# Substitutions in an antibody Fv against a Listeria phage tail assembly protein

The target was a phage tail assembly protein from Listeria: MEIRLMKENEKQGVLYKKNKTTMFDAMVGMEYNIRQVERFAGKDEMELTNTYEGIMLQMEGTKDAAKFLVTAFDNQFSVDDVLKGITREDFAGVVNGVLFEVMGGNTDETKKEQK

The starting Fv, numbered sequentially along each chain, was: VH: QVQLVQSGAEVKKPGASVKVSCKGSGYSFTNSFMHWVRQAPGQRLEWIGEIDLGNGDTRYNQKFKGRVTLTVDISASTAYMELSSLRSEDTAVYYCAREFFYFIPFGIWGQGTLVTVSS VL: DVVMTQSPLSLPVTPGEPASISCRSSQSLILNELFSQLNWYLQKPGQSPQLLIYGGSYRFSGVPDRFSGSGSGTDFTLKISRVEAEDVGVYYCMQFKQSPYTFGQGTKVEIK

The predicted pose of the binder on its target:
């Protein structure tokens, strides 16, 4: 699997690779997924969008997604590198694509494609 | 506690179209897929299709491809399902259901919209 | 299409007694050793479906621990350790391994 992070003075960004995923990576992905479920489940729209606590939960979820990417790529880059290196529009798609791959999925006709 | 709000019941004649809306949350709205599912009286749940709320990409159950269109208005946090060339067999409760996270389809459901097709 | 088959289709129960619902898929739903692409839903009378179990065995937030999911591959079981009056409704298994996503026929649980 691969990820490209925008970097200062790198016109095309920096490409990071991981050639093999292991059962450890699947466990990391599953634990991340469970934490996100627990973080947001049972919250209504008003709580998540109109309260300080709800906004902080969303920020916490974003940081956890970045940490997941760092762990999945064997700490080749930092959380800060992720948060600065992926556009807001692409962030969810990149995270979910990596999650699919570490959990044993791939981008075939029967699974969601990475954006 | 309902976190997705759908438009009200519709009565339609055969051959008409219907458009059902589903309003969701703002910040996390674009991080997932919205699914559409229907349930005819006494029948099992049936998946219609899905839309990526971030980019509008769709995937349809082939049974409905050509008659169904899924769209999203990101600024309004609202997804839409339009079903055309309605038949009496299309009488059902139509649900939107949000993928809560990528491995949890249908984690959050709308209240349902009854569509009745009668002559 | 992946065919989902539930058994039984009707399950009258006495409150306080256990209940068990079987779901079989026409294809393996294994994603990995920790996750099957199989969810369980409950539709209470007059309500929308609600998620109970995801990934074959994980309880969704707020779901009582009397509900448990088990199984792997093609054979899955939902268990209710002690049925309560509020547990009546139709239970569905659903696969999301491949499009179209498909549901079982439903199992109607009711108090006898």

All structures and outcomes were computed predictions, and none was measured.

## Design 1: heavy F33D

Aspartate replaced heavy Phe33 in CDR-H1, whose contacts were unknown because the starting Fv could not be placed reliably on the target. On this prediction, F33D would make binding stronger, and the design became the reference for further substitutions. Heavy Asp33 formed a salt bridge with target Lys112, a charge pairing that probably helped anchor the Fv.

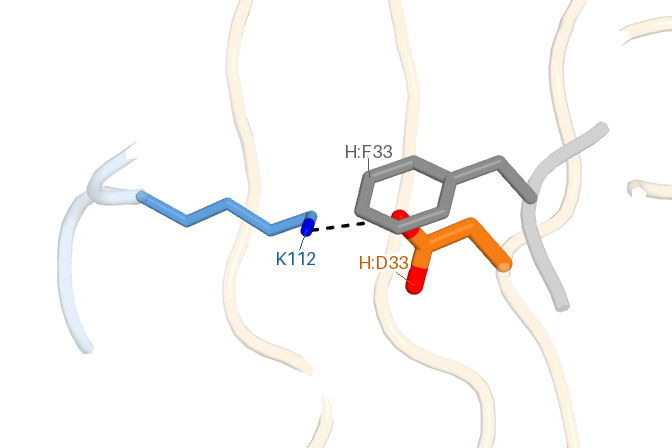
Heavy F33D beside target Lys112, with the old side chain in gray, the new one in orange and the target in blue. Each close-up shows one of several predicted models, with close polar atoms joined by dashes; the description keeps to bonds found in a majority of the models.

## Design 2: heavy T58V and F103L

Heavy Thr58 in CDR-H2 shared a backbone hydrogen bond with target Glu113, while heavy Phe103 in CDR-H3 lay against target Leu99, Phe100 and Met103. The pair was expected to strengthen the complex, and both substitutions entered the reference.

Heavy Val58 kept the backbone bond, and heavy Leu103 touched target Leu99 and Met103. Packing appeared elsewhere on target Val37 and Ala41, although heavy Tyr102 lost target Gln36. The interface may have settled differently, but neither substitution could be credited alone.

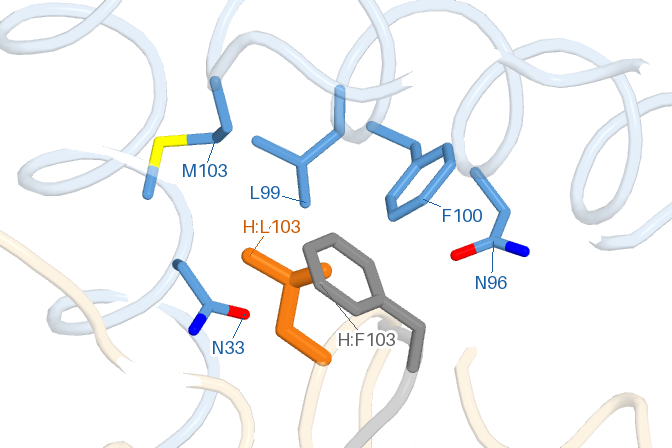
Heavy F103L with target Leu99, Phe100 and Met103.

## Design 3: light Q37F

Light Gln37 in CDR-L1 only grazed target Phe100. The Q37F variant was predicted to bind less tightly than the reference and was set aside. The new ring made no closer contact, and heavy Glu50 lost its salt bridge to target Lys112, suggesting that the added bulk disturbed the fit elsewhere.

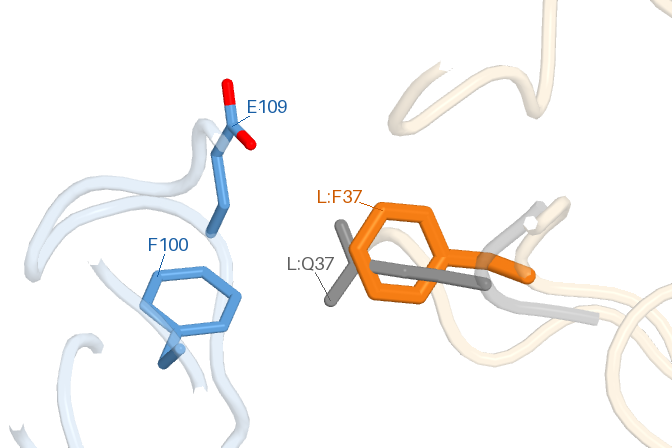
Light Q37F with target Phe100 and Glu109.

## Design 4: light N32L

Light Asn32 in CDR-L1 rested against target Met103 and hydrogen-bonded to its backbone. On this prediction, N32L would make binding far weaker, so the reference stood. No dependable complex emerged. Leucine is similar in size but has no amide, so the missing hydrogen bond was a likely cause.

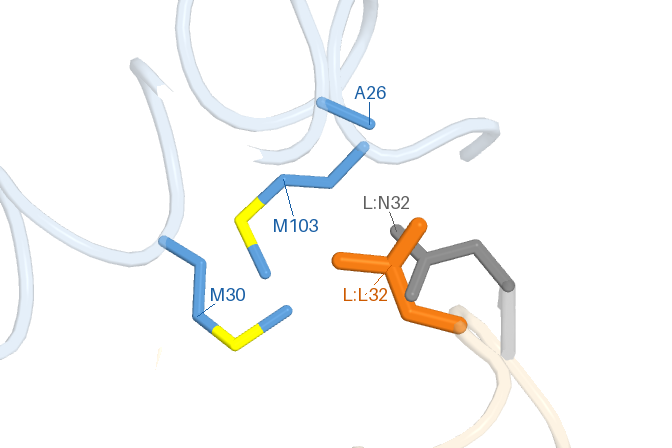
Light N32L with target Ala26, Met30 and Met103.

## Design 5: heavy Y27N and light Y54L

Heavy Tyr27 in CDR-H1 brushed target Thr49 and Gln58, and light Tyr54 in the framework leaned on target Val37. Together, the substitutions were expected to weaken the complex greatly, and neither was kept. The Fv's placement became uncertain. Losing two aromatic surfaces may have been responsible, but their separate effects were unresolved.

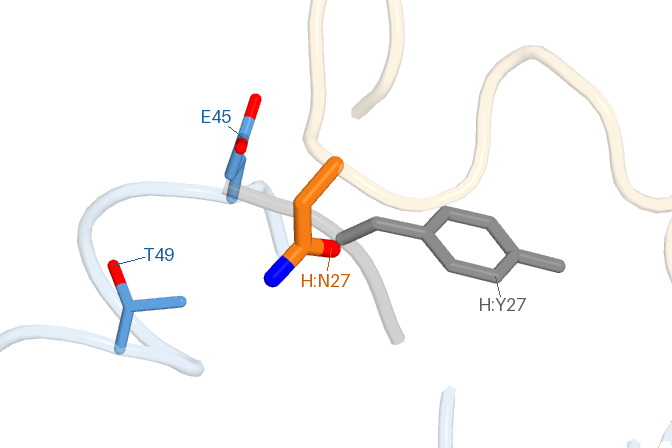
Heavy Y27N with target Glu45 and Thr49.

## Design 6: heavy L103Y and light E33F

Heavy Leu103 contacted target Leu99 and Met103, while light Glu33 in CDR-L1 just reached target Met23. This variant was predicted to bind far less tightly than the reference and was dropped. It gave no reliable structure to inspect. Tyrosine may have been too large or polar for that hydrophobic patch, though the light-chain substitution could equally have been the cause.

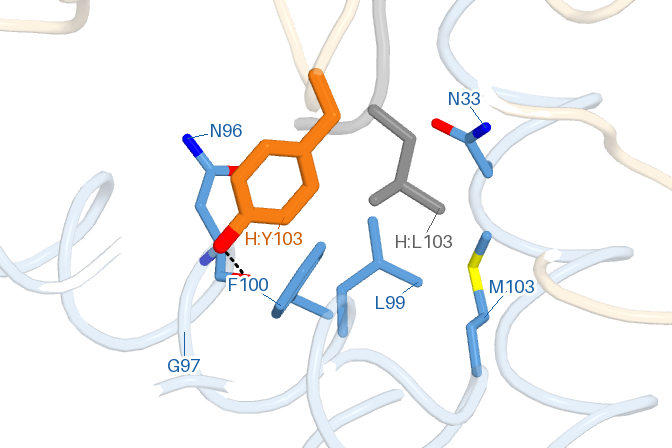
Heavy L103Y with target Asn96, Leu99, Phe100 and Met103.

## Design 7: heavy T30Y

Heavy Thr30 in CDR-H1 had no consistent contact with the target. On this prediction, T30Y would make binding about the same, and the reference kept threonine. The tyrosine reached target Phe40, and heavy Leu103 gained target Phe100, while heavy Ile104 lost target Val37. The added packing apparently brought no net benefit.

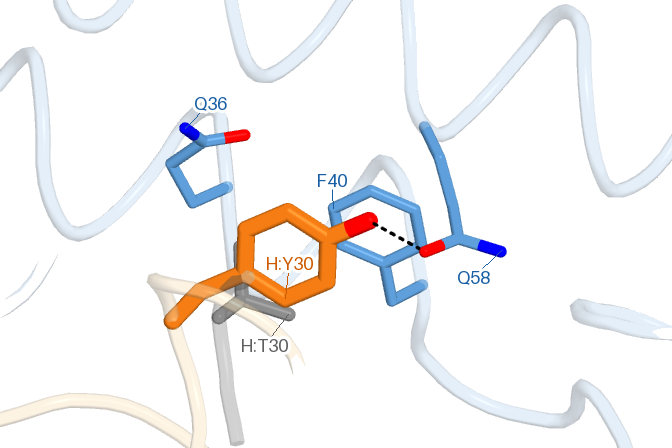
Heavy T30Y with target Gln36, Phe40 and Gln58.

## Design 8: heavy F101N

Heavy Phe101 in CDR-H3 lay across target Gln36, Val37 and Phe40. F101N was expected to strengthen the complex greatly, and this design became the reference.

Heavy Asn101 hydrogen-bonded to target Asn33 and sat against target Asn96. CDR-H1 also gained contacts: heavy Tyr27 met target Leu48, heavy Ser28 hydrogen-bonded to target Gln58, and heavy Phe29 reached target Phe40. A small amide probably suited the two target asparagines, and removing the ring may have let CDR-H1 settle closer. These gains apparently outweighed a lost salt bridge between heavy Arg98 and target Glu45.

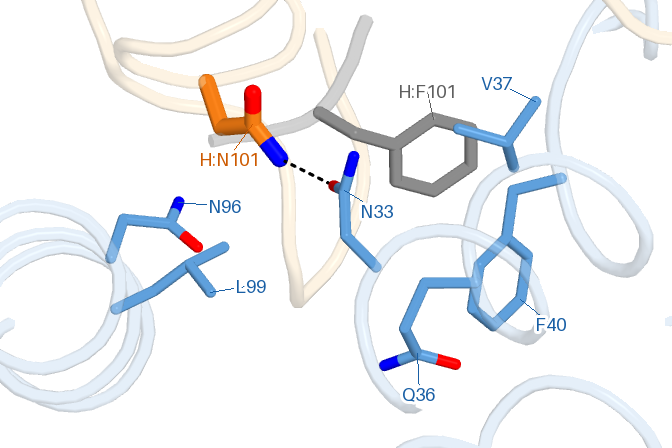
Heavy F101N with target Asn33, Gln36, Val37, Phe40 and Asn96.

## Design 9: heavy Y102L and L103F

Heavy Tyr102 spanned target Asn96, Gly97, Phe100, Thr107 and Thr110, and heavy Leu103 now touched target Asn33, Leu99, Phe100 and Met103. The variant was predicted to bind less tightly than the reference, which was retained.

Heavy Leu102 held only target Phe100, while heavy Phe103 kept the hydrophobic partners but lost target Asn33. Losing the tyrosine's broad reach was a plausible cause, although that substitution was not tested alone.

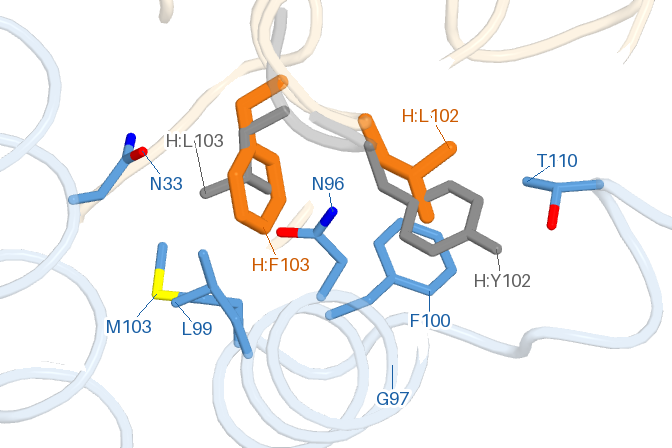
Heavy Y102L and L103F with target Asn33, Asn96, Leu99, Phe100, Met103 and Thr110.

## Design 10: light Y54L and Y58F

Light Tyr54 contacted target Met30 and Val37, and light Tyr58 in CDR-L2 contacted target Met30 and Ile34. On this prediction, the pair would make binding weaker, and it was not carried forward. Light Leu54 made no lasting contact, and light Phe58 kept only target Met30. Thinner coverage of this hydrophobic helix face probably accounted for the combined loss.

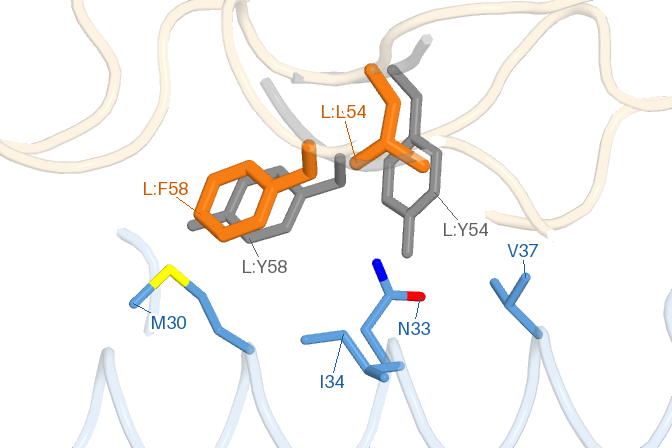
Light Y54L and Y58F with target Met30, Asn33, Ile34 and Val37.

## Design 11: light L31F

Light Leu31 in CDR-L1 nestled against target Phe100, Met103 and Gly104, where a helix gave way to a loop. L31F was expected to weaken the complex, so leucine stayed. The ring kept those partners and added target Gly105, but neighboring light Asn32 lost its packing against target Met103. The larger side chain may have nudged its own loop out of position.

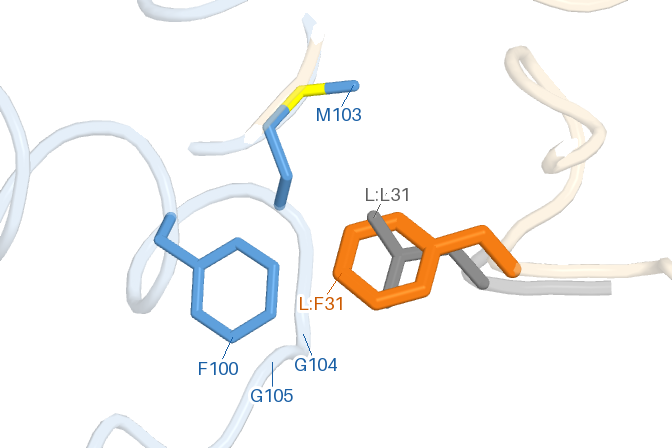
Light L31F with target Phe100, Met103, Gly104 and Gly105.

## Design 12: light Y54D

Aspartate replaced light Tyr54, whose ring covered target Met30 and Val37. The Y54D variant was predicted to bind less tightly than the reference and was discarded. Light Asp54 merely skimmed target Asn33. Like leucine before it, it seemed unable to reach the surface that tyrosine covered, and its charge would suit that nonpolar patch poorly.

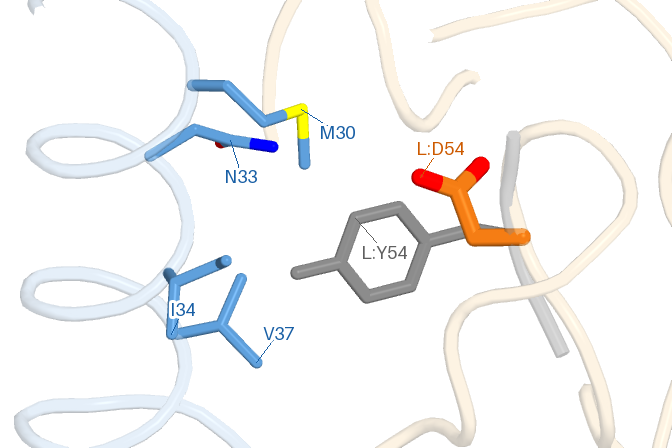
Light Y54D with target Met30, Asn33, Ile34 and Val37.

## Design 13: heavy N101L

Heavy Asn101 hydrogen-bonded to target Asn33 and touched target Asn96. On this prediction, N101L would make binding much weaker, and the reference was unchanged. Leucine instead contacted target Gln36 and Val37, as phenylalanine had, and heavy Ser28 lost its bond to target Gln58. This suggested that the position needed polarity as well as modest size.

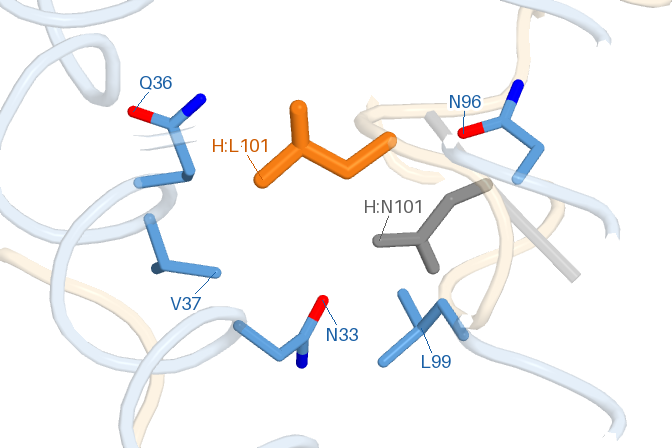
Heavy N101L with target Asn33, Gln36, Val37 and Asn96.

## Design 14: light L31P

Proline replaced light Leu31, the partner of target Phe100, Met103 and Gly104. L31P was expected to weaken the complex severely and was not adopted. Light Pro31 no longer reached target Phe100, and heavy Phe29 lost target Phe40 and Gln58. Proline's short reach probably mattered, and its constrained backbone may also have altered the loop.

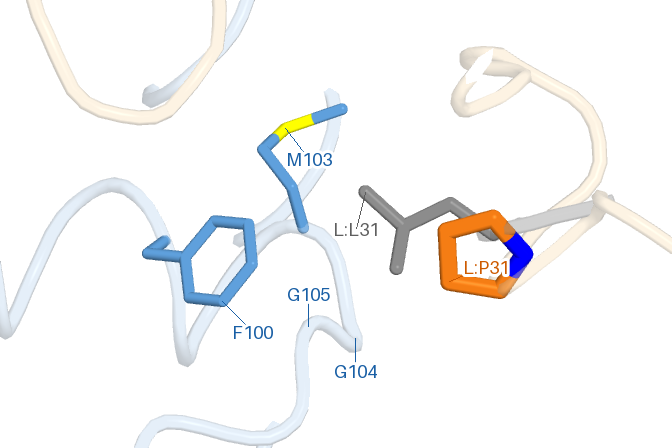
Light L31P with target Phe100, Met103, Gly104 and Gly105.

## Design 15: heavy N101G

This substitution removed the heavy Asn101 side chain, which engaged target Asn33 and Asn96. The N101G variant was predicted to bind far less tightly than the reference, so asparagine remained. Glycine lost the bond to target Asn33 and scarcely met target Asn96, and CDR-H1 lost hydrogen bonds to target Gln58 and Asn96. Making room was apparently insufficient, and the amide seemed to support a wider polar network.

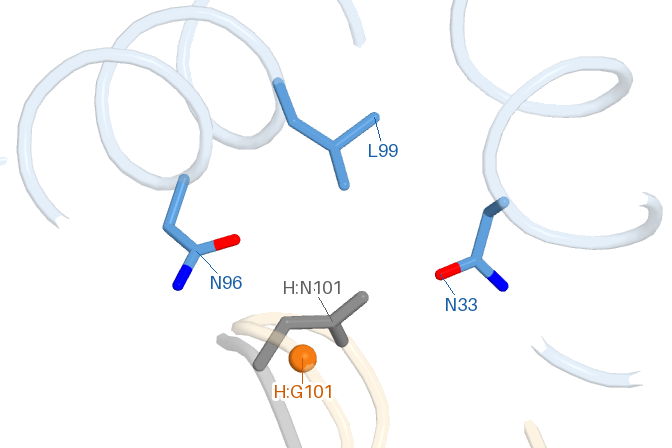
Heavy N101G with target Asn33, Asn96 and Leu99.

## Design 16: light L31V and S61T

Light Leu31 lay against target Phe100, Met103 and Gly104, and light Ser61 in CDR-L2 touched target Val37. On this prediction, the pair would make binding far weaker, and both were left out.

Light Val31 retained only target Gly104, while light Thr61 hydrogen-bonded to the backbone of target Val37. As with proline, a shorter side chain at light position 31 may have cost important packing, but a contribution from S61T could not be excluded.

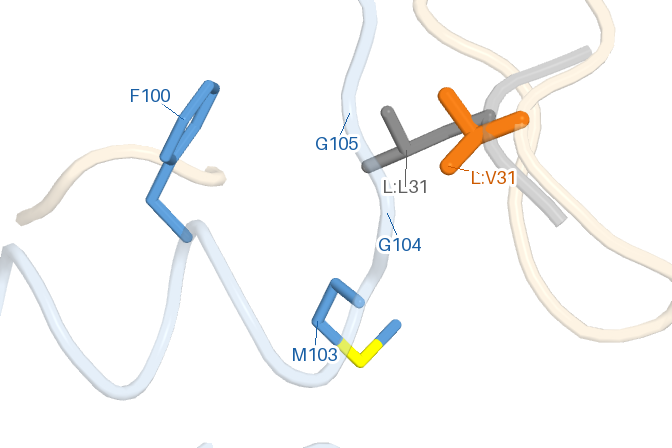
Light L31V with target Phe100, Met103, Gly104 and Gly105.

## Design 17: heavy T30N and N101D

Heavy Thr30 now had glancing contact with target Ala92 and Asn96, while heavy Asn101 engaged target Asn33 and Asn96. The two substitutions were expected to weaken the complex, and the reference held.

Heavy Asn30 found no stable partner. Heavy Asp101 preserved a hydrogen bond to target Asn33 but lost the packing against target Asn96. That surviving bond may explain why the loss was milder than with leucine or glycine, though the pairing with T30N obscured aspartate's own effect.

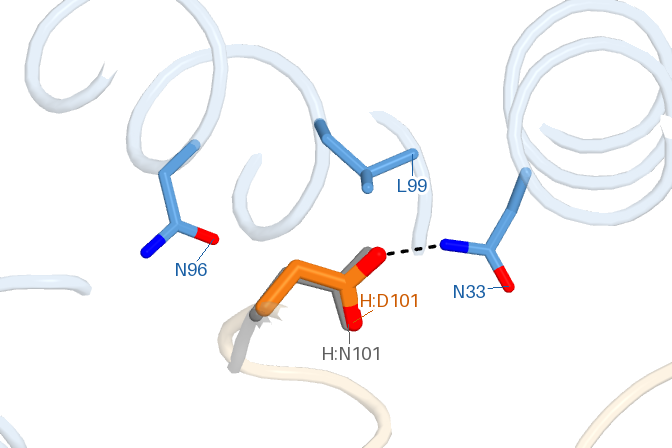
Heavy N101D with target Asn33, Asn96 and Leu99.

## The final reference: heavy F33D, T58V, F101N and F103L

Design 8 was the best overall, with a confidently modelled interface and far stronger predicted binding than the starting Fv.

Its sequence was: VH: QVQLVQSGAEVKKPGASVKVSCKGSGYSFTNSDMHWVRQAPGQRLEWIGEIDLGNGDVRYNQKFKGRVTLTVDISASTAYMELSSLRSEDTAVYYCAREFNYLIPFGIWGQGTLVTVSS VL: DVVMTQSPLSLPVTPGEPASISCRSSQSLILNELFSQLNWYLQKPGQSPQLLIYGGSYRFSGVPDRFSGSGSGTDFTLKISRVEAEDVGVYYCMQFKQSPYTFGQGTKVEIK

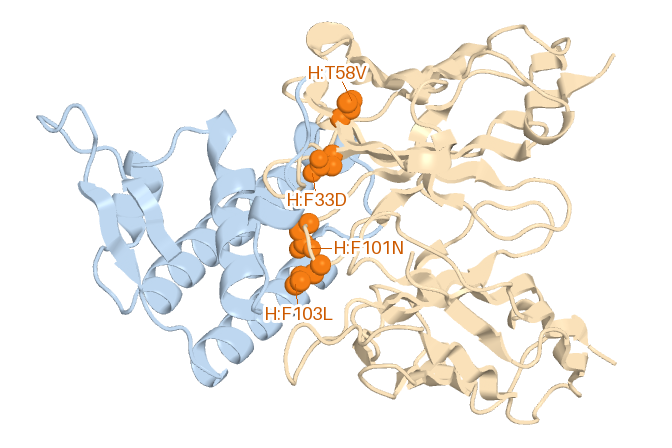
The whole final complex, with the target in pale blue, the Fv in pale orange and the side chains that differ from the start as orange spheres.

## What the predictions favored against this target

The predictions favored polar side chains where the target offered polar partners. At heavy position 101, asparagine facing target Asn33 and Asn96 did far better than phenylalanine, leucine or glycine. At heavy position 33, aspartate was preferred to phenylalanine and joined heavy Glu50 in pairing with target Lys112. Light Asn32 appeared to need its amide for the backbone of target Met103.

Around these anchors, the predictions favored closely fitted hydrophobic and aromatic side chains. Leucine was the best residue tried at light position 31, against target Phe100 and Met103, and tyrosine the best at light position 54, against target Met30 and Val37. Heavy Tyr27, Tyr102 and Leu103 and light Tyr58 also covered the target's helices, although they, like heavy Val58, were tested only in paired substitutions.

The changes to avoid were those that removed the polar anchors, shortened or enlarged light Leu31, took the ring from light Tyr54, or put a ring at light position 37. An extra contact was no guarantee of stronger predicted binding, since it often came with losses elsewhere in the interface.